# Designing an antibody Fv against a rubredoxin-like protein

The target was a bacterial rubredoxin-like domain-containing protein: MDNKFRCKVCGYNYGDYVWGEDGKTPSFEICPCCGTTFGHEDVTIEGIQKKRRDWISGGGKWFVEKERPSNWTMEKQLNEAGIEI

The starting Fv, numbered sequentially along each chain, was: VH: QVQLKESGPGLVQPSQTLSLTCTVSGFSIEDFIMNWVRQATGRGLEWMGGVASLDYTAYNSALKSRLTITRDTSKSQVFLKMHSLQSEDTATYYCARFNFGGSPNPEDKSAWGQGTTVTVSS VL: DIQMTQSPASLSASLGETVTIECRASEDVRGLLAWYQQKPGKSPQLLIYNADNLETGVPSRFSGSGSGTQYSLKINSLQSEDVASYFCQHTLRPPYTFGGGTKLELK

Predicted starting complex, target first:
Amino acid sequence: MDNKFRCKVCGYNYGDYVWGEDGKTPSFEICPCCGTTFGHEDVTIEGIQKKRRDWISGGGKWFVEKERPSNWTMEKQLNEAGIEI
Amino acid sequence: QVQLKESGPGLVQPSQTLSLTCTVSGFSIEDFIMNWVRQATGRGLEWMGGVASLDYTAYNSALKSRLTITRDTSKSQVFLKMHSLQSEDTATYYCARFNFGGSPNPEDKSAWGQGTTVTVSS
Amino acid sequence: DIQMTQSPASLSASLGETVTIECRASEDVRGLLAWYQQKPGKSPQLLIYNADNLETGVPSRFSGSGSGTQYSLKINSLQSEDVASYFCQHTLRPPYTFGGGTKLELK
């Protein structure tokens, strides 16, 4: 699956390029799931891992709660995105 | 005791380049997107741009051709440089960190400097 | 760019009244809408983020609501310290544009 539409932190399928088609041009849009700004918390592997740990330890709360799908779970989303914890 | 303080010239001439410095204390500018916002009398607030991790930047497209935002994390400073000033650039310039709930820590809440007024004389 | 239209441009109200300020976006901002208070001579202060979440330290008489393109700030039981200008801002994507502001005065 093309991970260019997924938030690198939480695996949310944003539905559009988060770092451009080239993977190098951040959009500076905000992931509604984990609150990552594409181009800030997700620039380095260390940054991604830190934001992910904080988000998981906070219970995987949605940044924009109204955007949370029915029957959503953190574990299912991470698995679909191929993110190991 | 988060503090942001803008400094720079109060008066500049048209066509000159504006250079502003935001000096911060009480937090690491590495941890936030640092933004510049200006406010002209009677025109409201205009987001100008910001600088993020590894110096990635975003700019208001209306200003992008003449605006550069940089930072020096070791000095806790953020910079604004803008060319080709005109009278319409007369405004109060603010630096700010934005936190819209991305960090639950109360110490990480959004914060603005007091602003510095820049007048572009004719 | 997303345009933010704010109404009214000014309003006068008495102590203890409830006031509502409206903000309309030119496109769906998905609840990524902030409200600011700016007192004369001061910098803006964040009141509400993501449409309806109060910032730390903001009195509970302030509330936000809305979705899509239409958002509101409500001030219950108006106090004298609420005399200020109020601005909305979307935070969906750059440029993070502001509404034109609403100046609130006491009658």

The structures and binding effects described here, however plausible, were computed and not measured.

1. The first candidate carried VH F32Y, at a CDR-H1 position where phenylalanine only grazed target H40. It ranked level with the starting design, which remained the current lead. The tyrosine stayed just as peripheral, so its hydroxyl apparently added little. Contacts appeared elsewhere, including a salt bridge from VL D52 to target K66, without a net benefit.

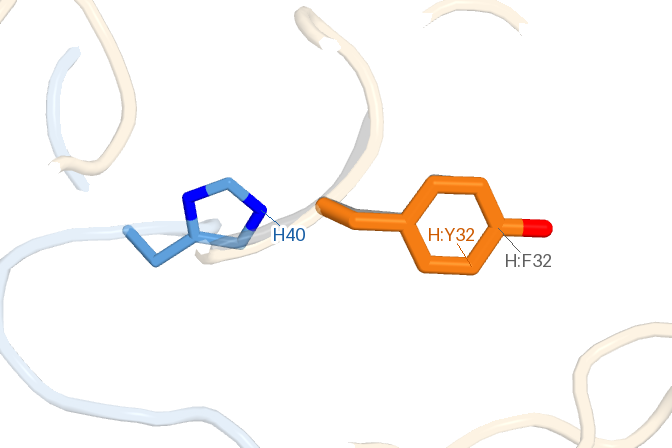
VH F32Y beside target H40, with the old side chain in gray, the new one in orange and the target in blue. Only one of the repeated predictions is pictured each time, with dashes for its possible hydrogen bonds; the text goes by what most predictions agree on, which may be fewer bonds.

2. VH Y56I was paired with VL R30G. The CDR-H2 tyrosine had rested against target W19, P26, F28 and V43, and the CDR-L1 arginine had formed a salt bridge with target E67. The pair scored below the current lead. Isoleucine kept target F28 and V43 but no longer reached W19 or P26, and glycine gave up the salt bridge. Losing either the broad ring or the charge could have been responsible.

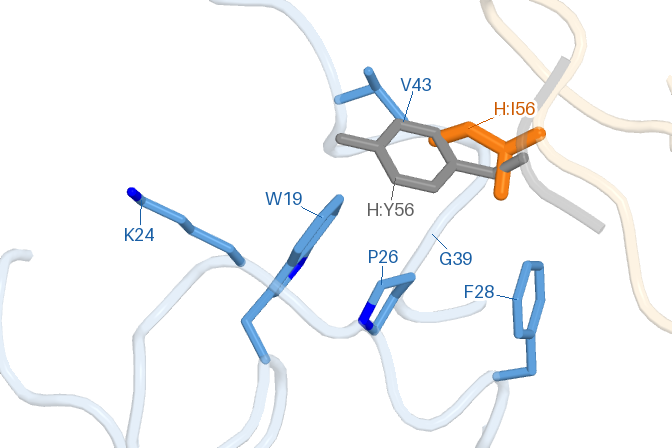
VH Y56I with target W19, P26, F28 and V43.

3. VL P94Y replaced a CDR-L3 proline that lay against target F28. The result was a large predicted loss. Despite its size, the tyrosine failed to engage target F28 and merely brushed S27. Proline probably supplied both a compact surface for the aromatic ring and a backbone constraint that shaped the loop.

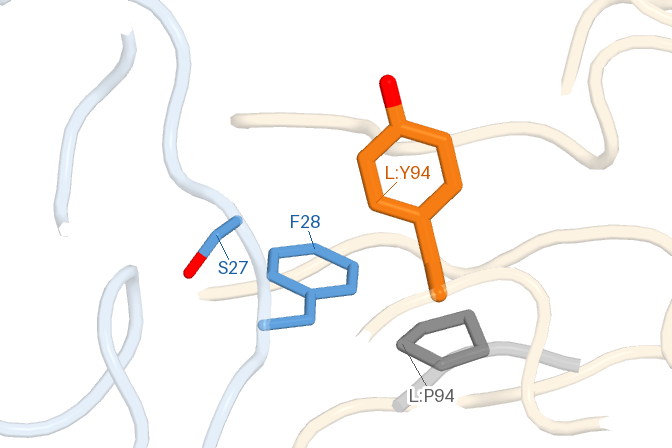
VL P94Y near target S27 and F28.

4. In CDR-H1, VH I33Q changed an isoleucine seated against target T37 and H40. This candidate ranked far lower than the current lead. Glutamine made only glancing contacts, and VH A52 and S53 also lost contacts with target H40. A flexible, polar side chain seemed a poor substitute for a branched, nonpolar one that helped seat the histidine against CDR-H2.

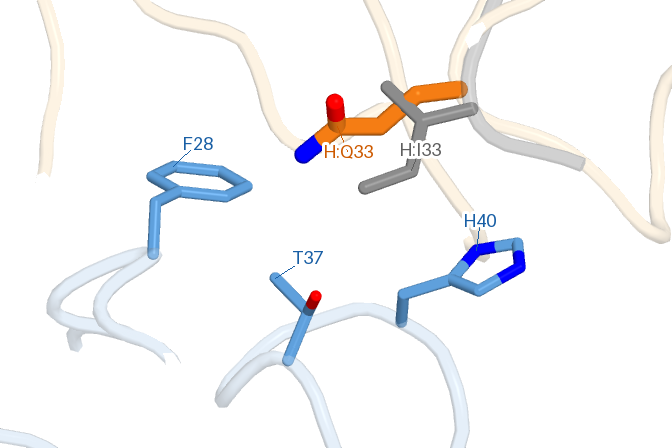
VH I33Q among target F28, T37 and H40.

5. VH L54T came with VL D52Q. The leucine had covered target V43 and T44, while the aspartate had been marginally in touch with target K66. The combination was computed to be strongly unfavorable. Threonine held only target V43, and the neighboring VH S53 and Y56 lost packing too. Glutamine stayed near target K66 but had no complementary charge. A loosened CDR-H2 was a plausible cause, although neither substitution was tested alone.

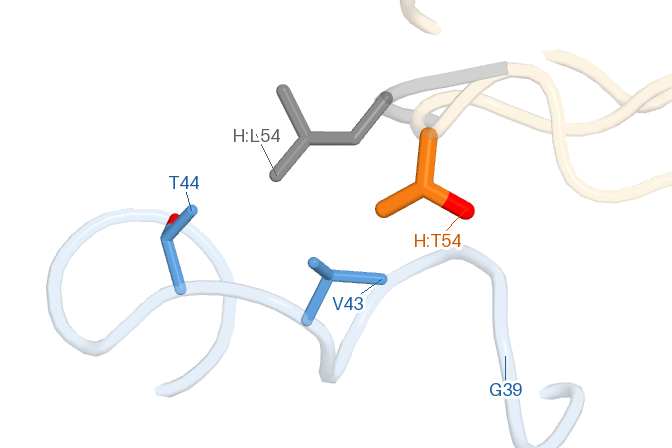
VH L54T with target G39, V43 and T44.

6. This candidate combined VL N50Q, L92Y and Y96M. The asparagine and tyrosine had hydrogen-bonded to the target backbone at F63 and F28, respectively, and the leucine had skimmed target F28, E29 and I30. It was a much poorer predicted binder than the current lead. Both backbone hydrogen bonds disappeared, although glutamine still leaned on target F63. A new hydrogen bond from VL Y92 to target Y14 apparently could not compensate.

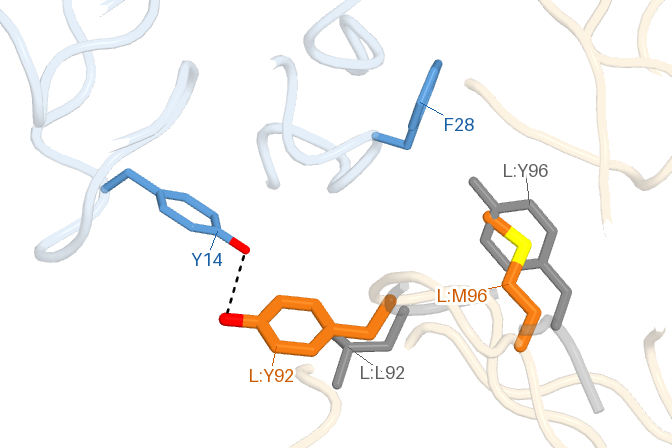
VL L92Y and Y96M with target Y14 and F28.

7. VH L54T was next combined with VL R30F and N50W. The original residues had provided, in that order, packing against target V43 and T44, the salt bridge to E67 and the hydrogen bond to F63. The candidate scored far below the current lead. The Fv shifted on the target: threonine now met target W19, phenylalanine met target F63 and V64, and tryptophan found no lasting partner. VH I33 also left target T37 and H40. The bulky rings may have been incompatible with the original fit, but their effects could not be separated from the threonine's.

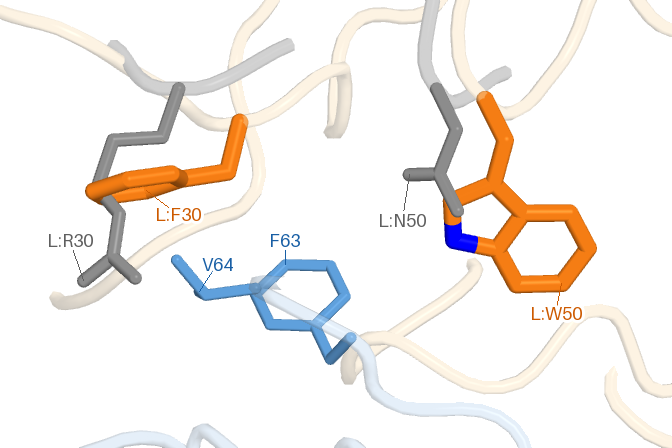
VL R30F and N50W near target F63 and V64, with the old binder laid onto the new pose.

8. VH S53E was introduced with VL T91I. The serine had hydrogen-bonded to target H40 and nestled against H40 and V43, while the CDR-L3 threonine had scarcely reached target I30. The pair gave a predicted gain and became the current lead. Isoleucine now packed against target I30, a natural match of nonpolar side chains. Glutamate kept the serine's packing and its main-chain hydrogen bond to target H40, though not its other hydrogen bonds. The added hydrophobic contact may have helped, but either substitution could have contributed.

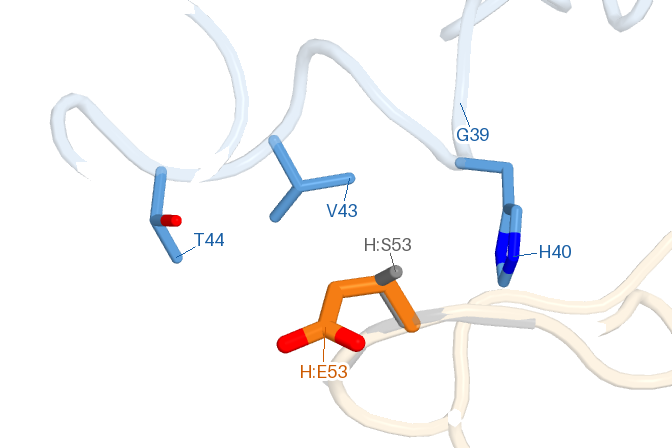
VH S53E beside target G39, H40, V43 and T44.

9. VH D31E, F32D and L54Y were made together. The aspartate's backbone had hydrogen-bonded to target H40, the phenylalanine had grazed that histidine, and the leucine had covered target V43 and T44. This candidate ranked far lower than the current lead. It could not be placed reliably on the target, so no contacts were available to explain the loss.

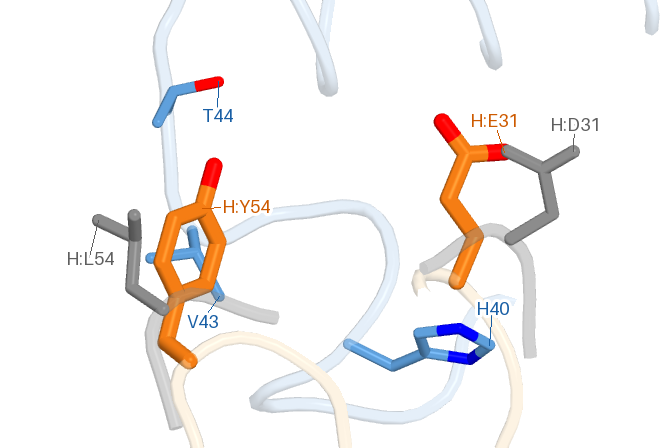
VH L54Y and D31E with target H40, V43 and T44.

10. VL G31Y changed a CDR-L1 glycine that had only just reached target K66. The substitution was computed to be favorable and was carried forward. Tyrosine spread across target V64, K66 and E67, and VL D52 gained a salt bridge to K66. The ring probably filled unused space, since even lysine and glutamate offer nonpolar stems for an aromatic group to lie on.

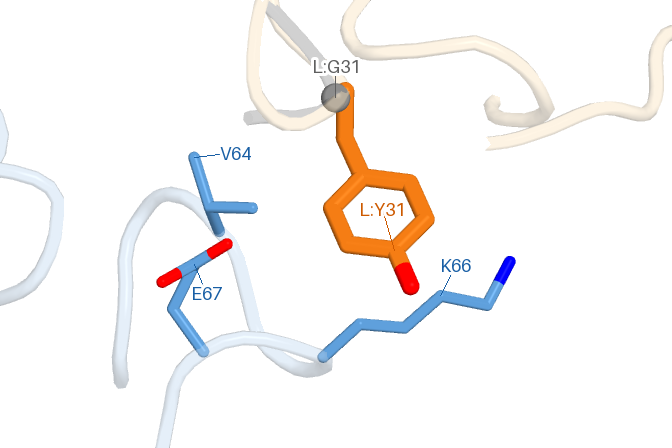
VL G31Y with target V64, K66 and E67.

11. VH E53G removed the side chain that lay against target H40 and V43. The candidate scored below the current lead. The main-chain hydrogen bond to target H40 survived, as it needed no side chain, but the packing vanished. VH I33 also lost contact with target F28, as did VL Y31 with target E67. Reduced packing was the likely cost in this setting.

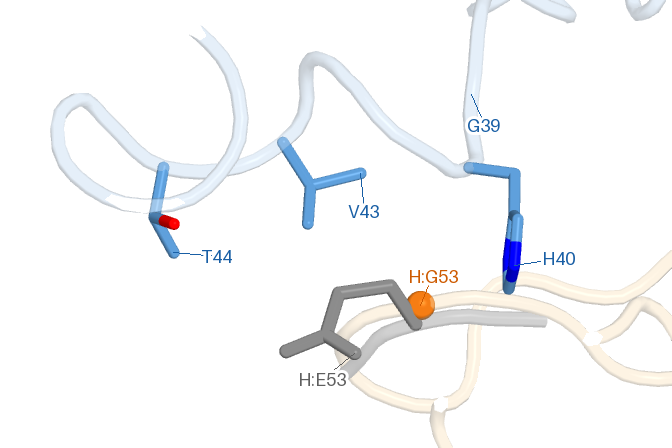
VH E53G near target G39, H40, V43 and T44.

12. VH F32Y and E53G were combined, changing the phenylalanine at the edge of target H40 and the glutamate against target H40 and V43. The outcome was a predicted loss relative to the current lead. Glycine again retained only the backbone hydrogen bond, and tyrosine remained peripheral. Given how each had behaved alone, the glycine probably accounted for the loss.

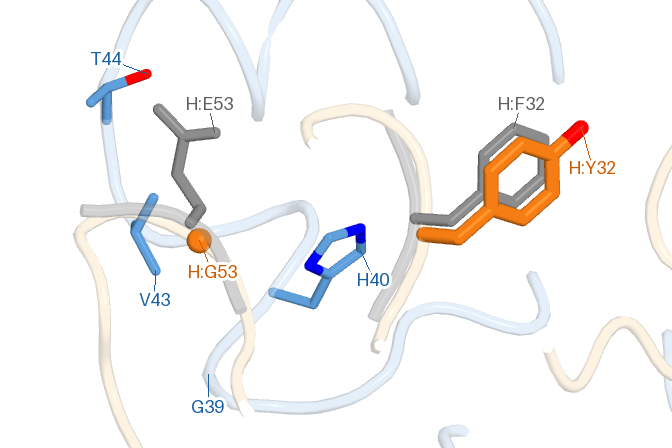
VH E53G and F32Y with target G39, H40, V43 and T44.

13. VH E53G was joined by VH F98L and K109Y. The glutamate had rested on target H40 and V43, while neither CDR-H3 residue had touched the target consistently. This candidate was a better predicted binder and became the current lead. VH Y109 packed against target F63, and VH N99 gained hydrogen bonds to target H40 and E41. Leucine made no stable contact and glycine kept its backbone bond, while some packing lapsed, including that of VL I91 on target I30. Because glycine alone had been unfavorable, the gain probably arose in CDR-H3, through aromatic packing, a reshaped loop or both. Neither substitution in that loop was isolated.

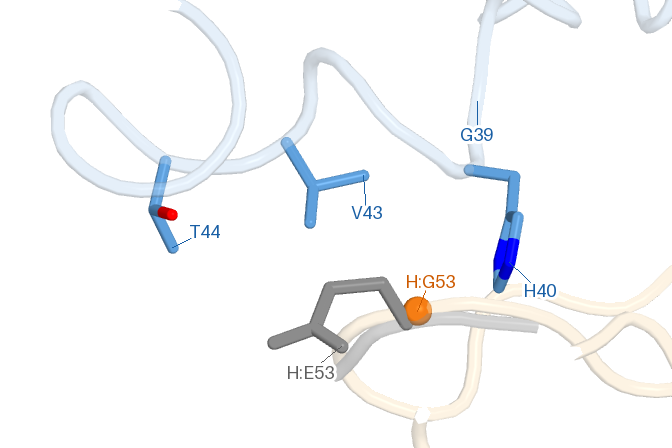
VH E53G alongside target G39, H40, V43 and T44.

14. VH I33T and VL Y31E altered the isoleucine on target T37 and H40 and the tyrosine on target V64, K66 and E67. Together they ranked lower than the current lead. Threonine retained target H40 but lost T37, and glutamate gave up the ring's packing while bringing a negative charge close to target E67. Lost surface and charge repulsion were both plausible contributors.

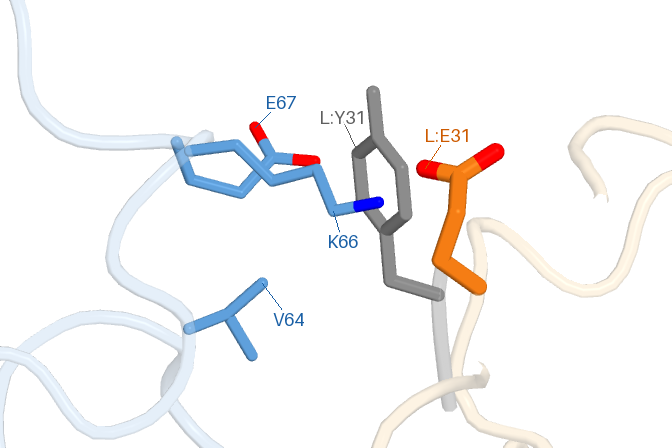
VL Y31E near target V64, K66 and E67.

15. VH Y56Q accompanied VL Y31W and P94D. In the current lead, VH Y56 touched target W19, P26 and V43, VL Y31 covered target V64, K66 and E67, and VL P94 met target F28. The set was computed to be unfavorable. Tryptophan preserved the contacts at its position, but glutamine traded its predecessor's partners for target F28, which aspartate hardly reached. The polar replacements on this largely nonpolar patch were therefore the likelier causes.

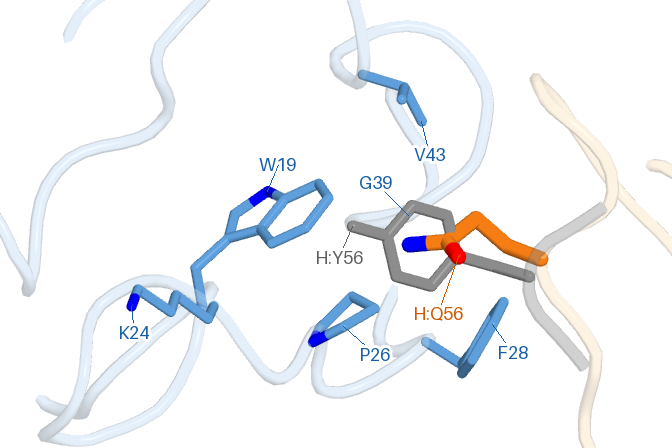
VH Y56Q with target W19, P26, F28 and V43.

16. VH E30Q was paired with VL R93N. The glutamate had lightly brushed target H40, and the arginine had lain against target E29. The candidate scored about the same as the current lead, which was kept. Both new residues reproduced the old contacts, suggesting that neither charge was essential, although opposing effects could have cancelled.

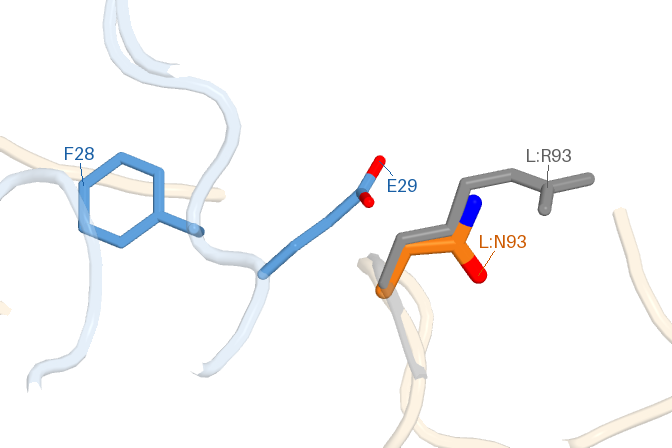
VL R93N beside target F28 and E29.

The best design overall was candidate 13, which differed from the start by VH S53G, F98L and K109Y and VL G31Y and T91I. It was a far better predicted binder than the starting Fv, with a confidently modelled interface.

Its sequence was: VH: QVQLKESGPGLVQPSQTLSLTCTVSGFSIEDFIMNWVRQATGRGLEWMGGVAGLDYTAYNSALKSRLTITRDTSKSQVFLKMHSLQSEDTATYYCARLNFGGSPNPEDYSAWGQGTTVTVSS VL: DIQMTQSPASLSASLGETVTIECRASEDVRYLLAWYQQKPGKSPQLLIYNADNLETGVPSRFSGSGSGTQYSLKINSLQSEDVASYFCQHILRPPYTFGGGTKLELK

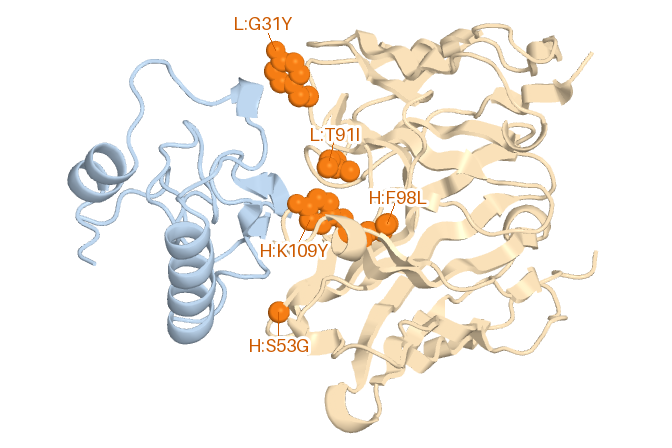
The whole final complex, with the target in pale blue, the binder in pale orange and the side chains that differ from the start as orange spheres.

Around target H40 and V43, the predictions favored nonpolar VH I33 and L54, supported by hydrogen bonds to the histidine from VH N99 and the backbone of VH positions 31 and 53. The patch formed by target W19, P26 and F28 was best served by aromatic VH Y56, compact VL P94 and the hydrogen bond from VL Y96. Across target F63 to E67, the favored arrangement included a ring at VL position 31, probably another at VH position 109, the hydrogen bond from VL N50, and complementary charges at VL R30 and D52. Single substitutions directly supported VH I33, VL P94 and VL Y31, while the other preferences rested on combinations or modelled contacts.

The predictions disfavored candidates that put polar residues at the main packing sites, broke hydrogen bonds to the target backbone, added bulk at VL position 50 or 94, or placed a negative charge beside target E67. Glycine at VH position 53 was part of a predicted gain only when the CDR-H3 substitutions came with it.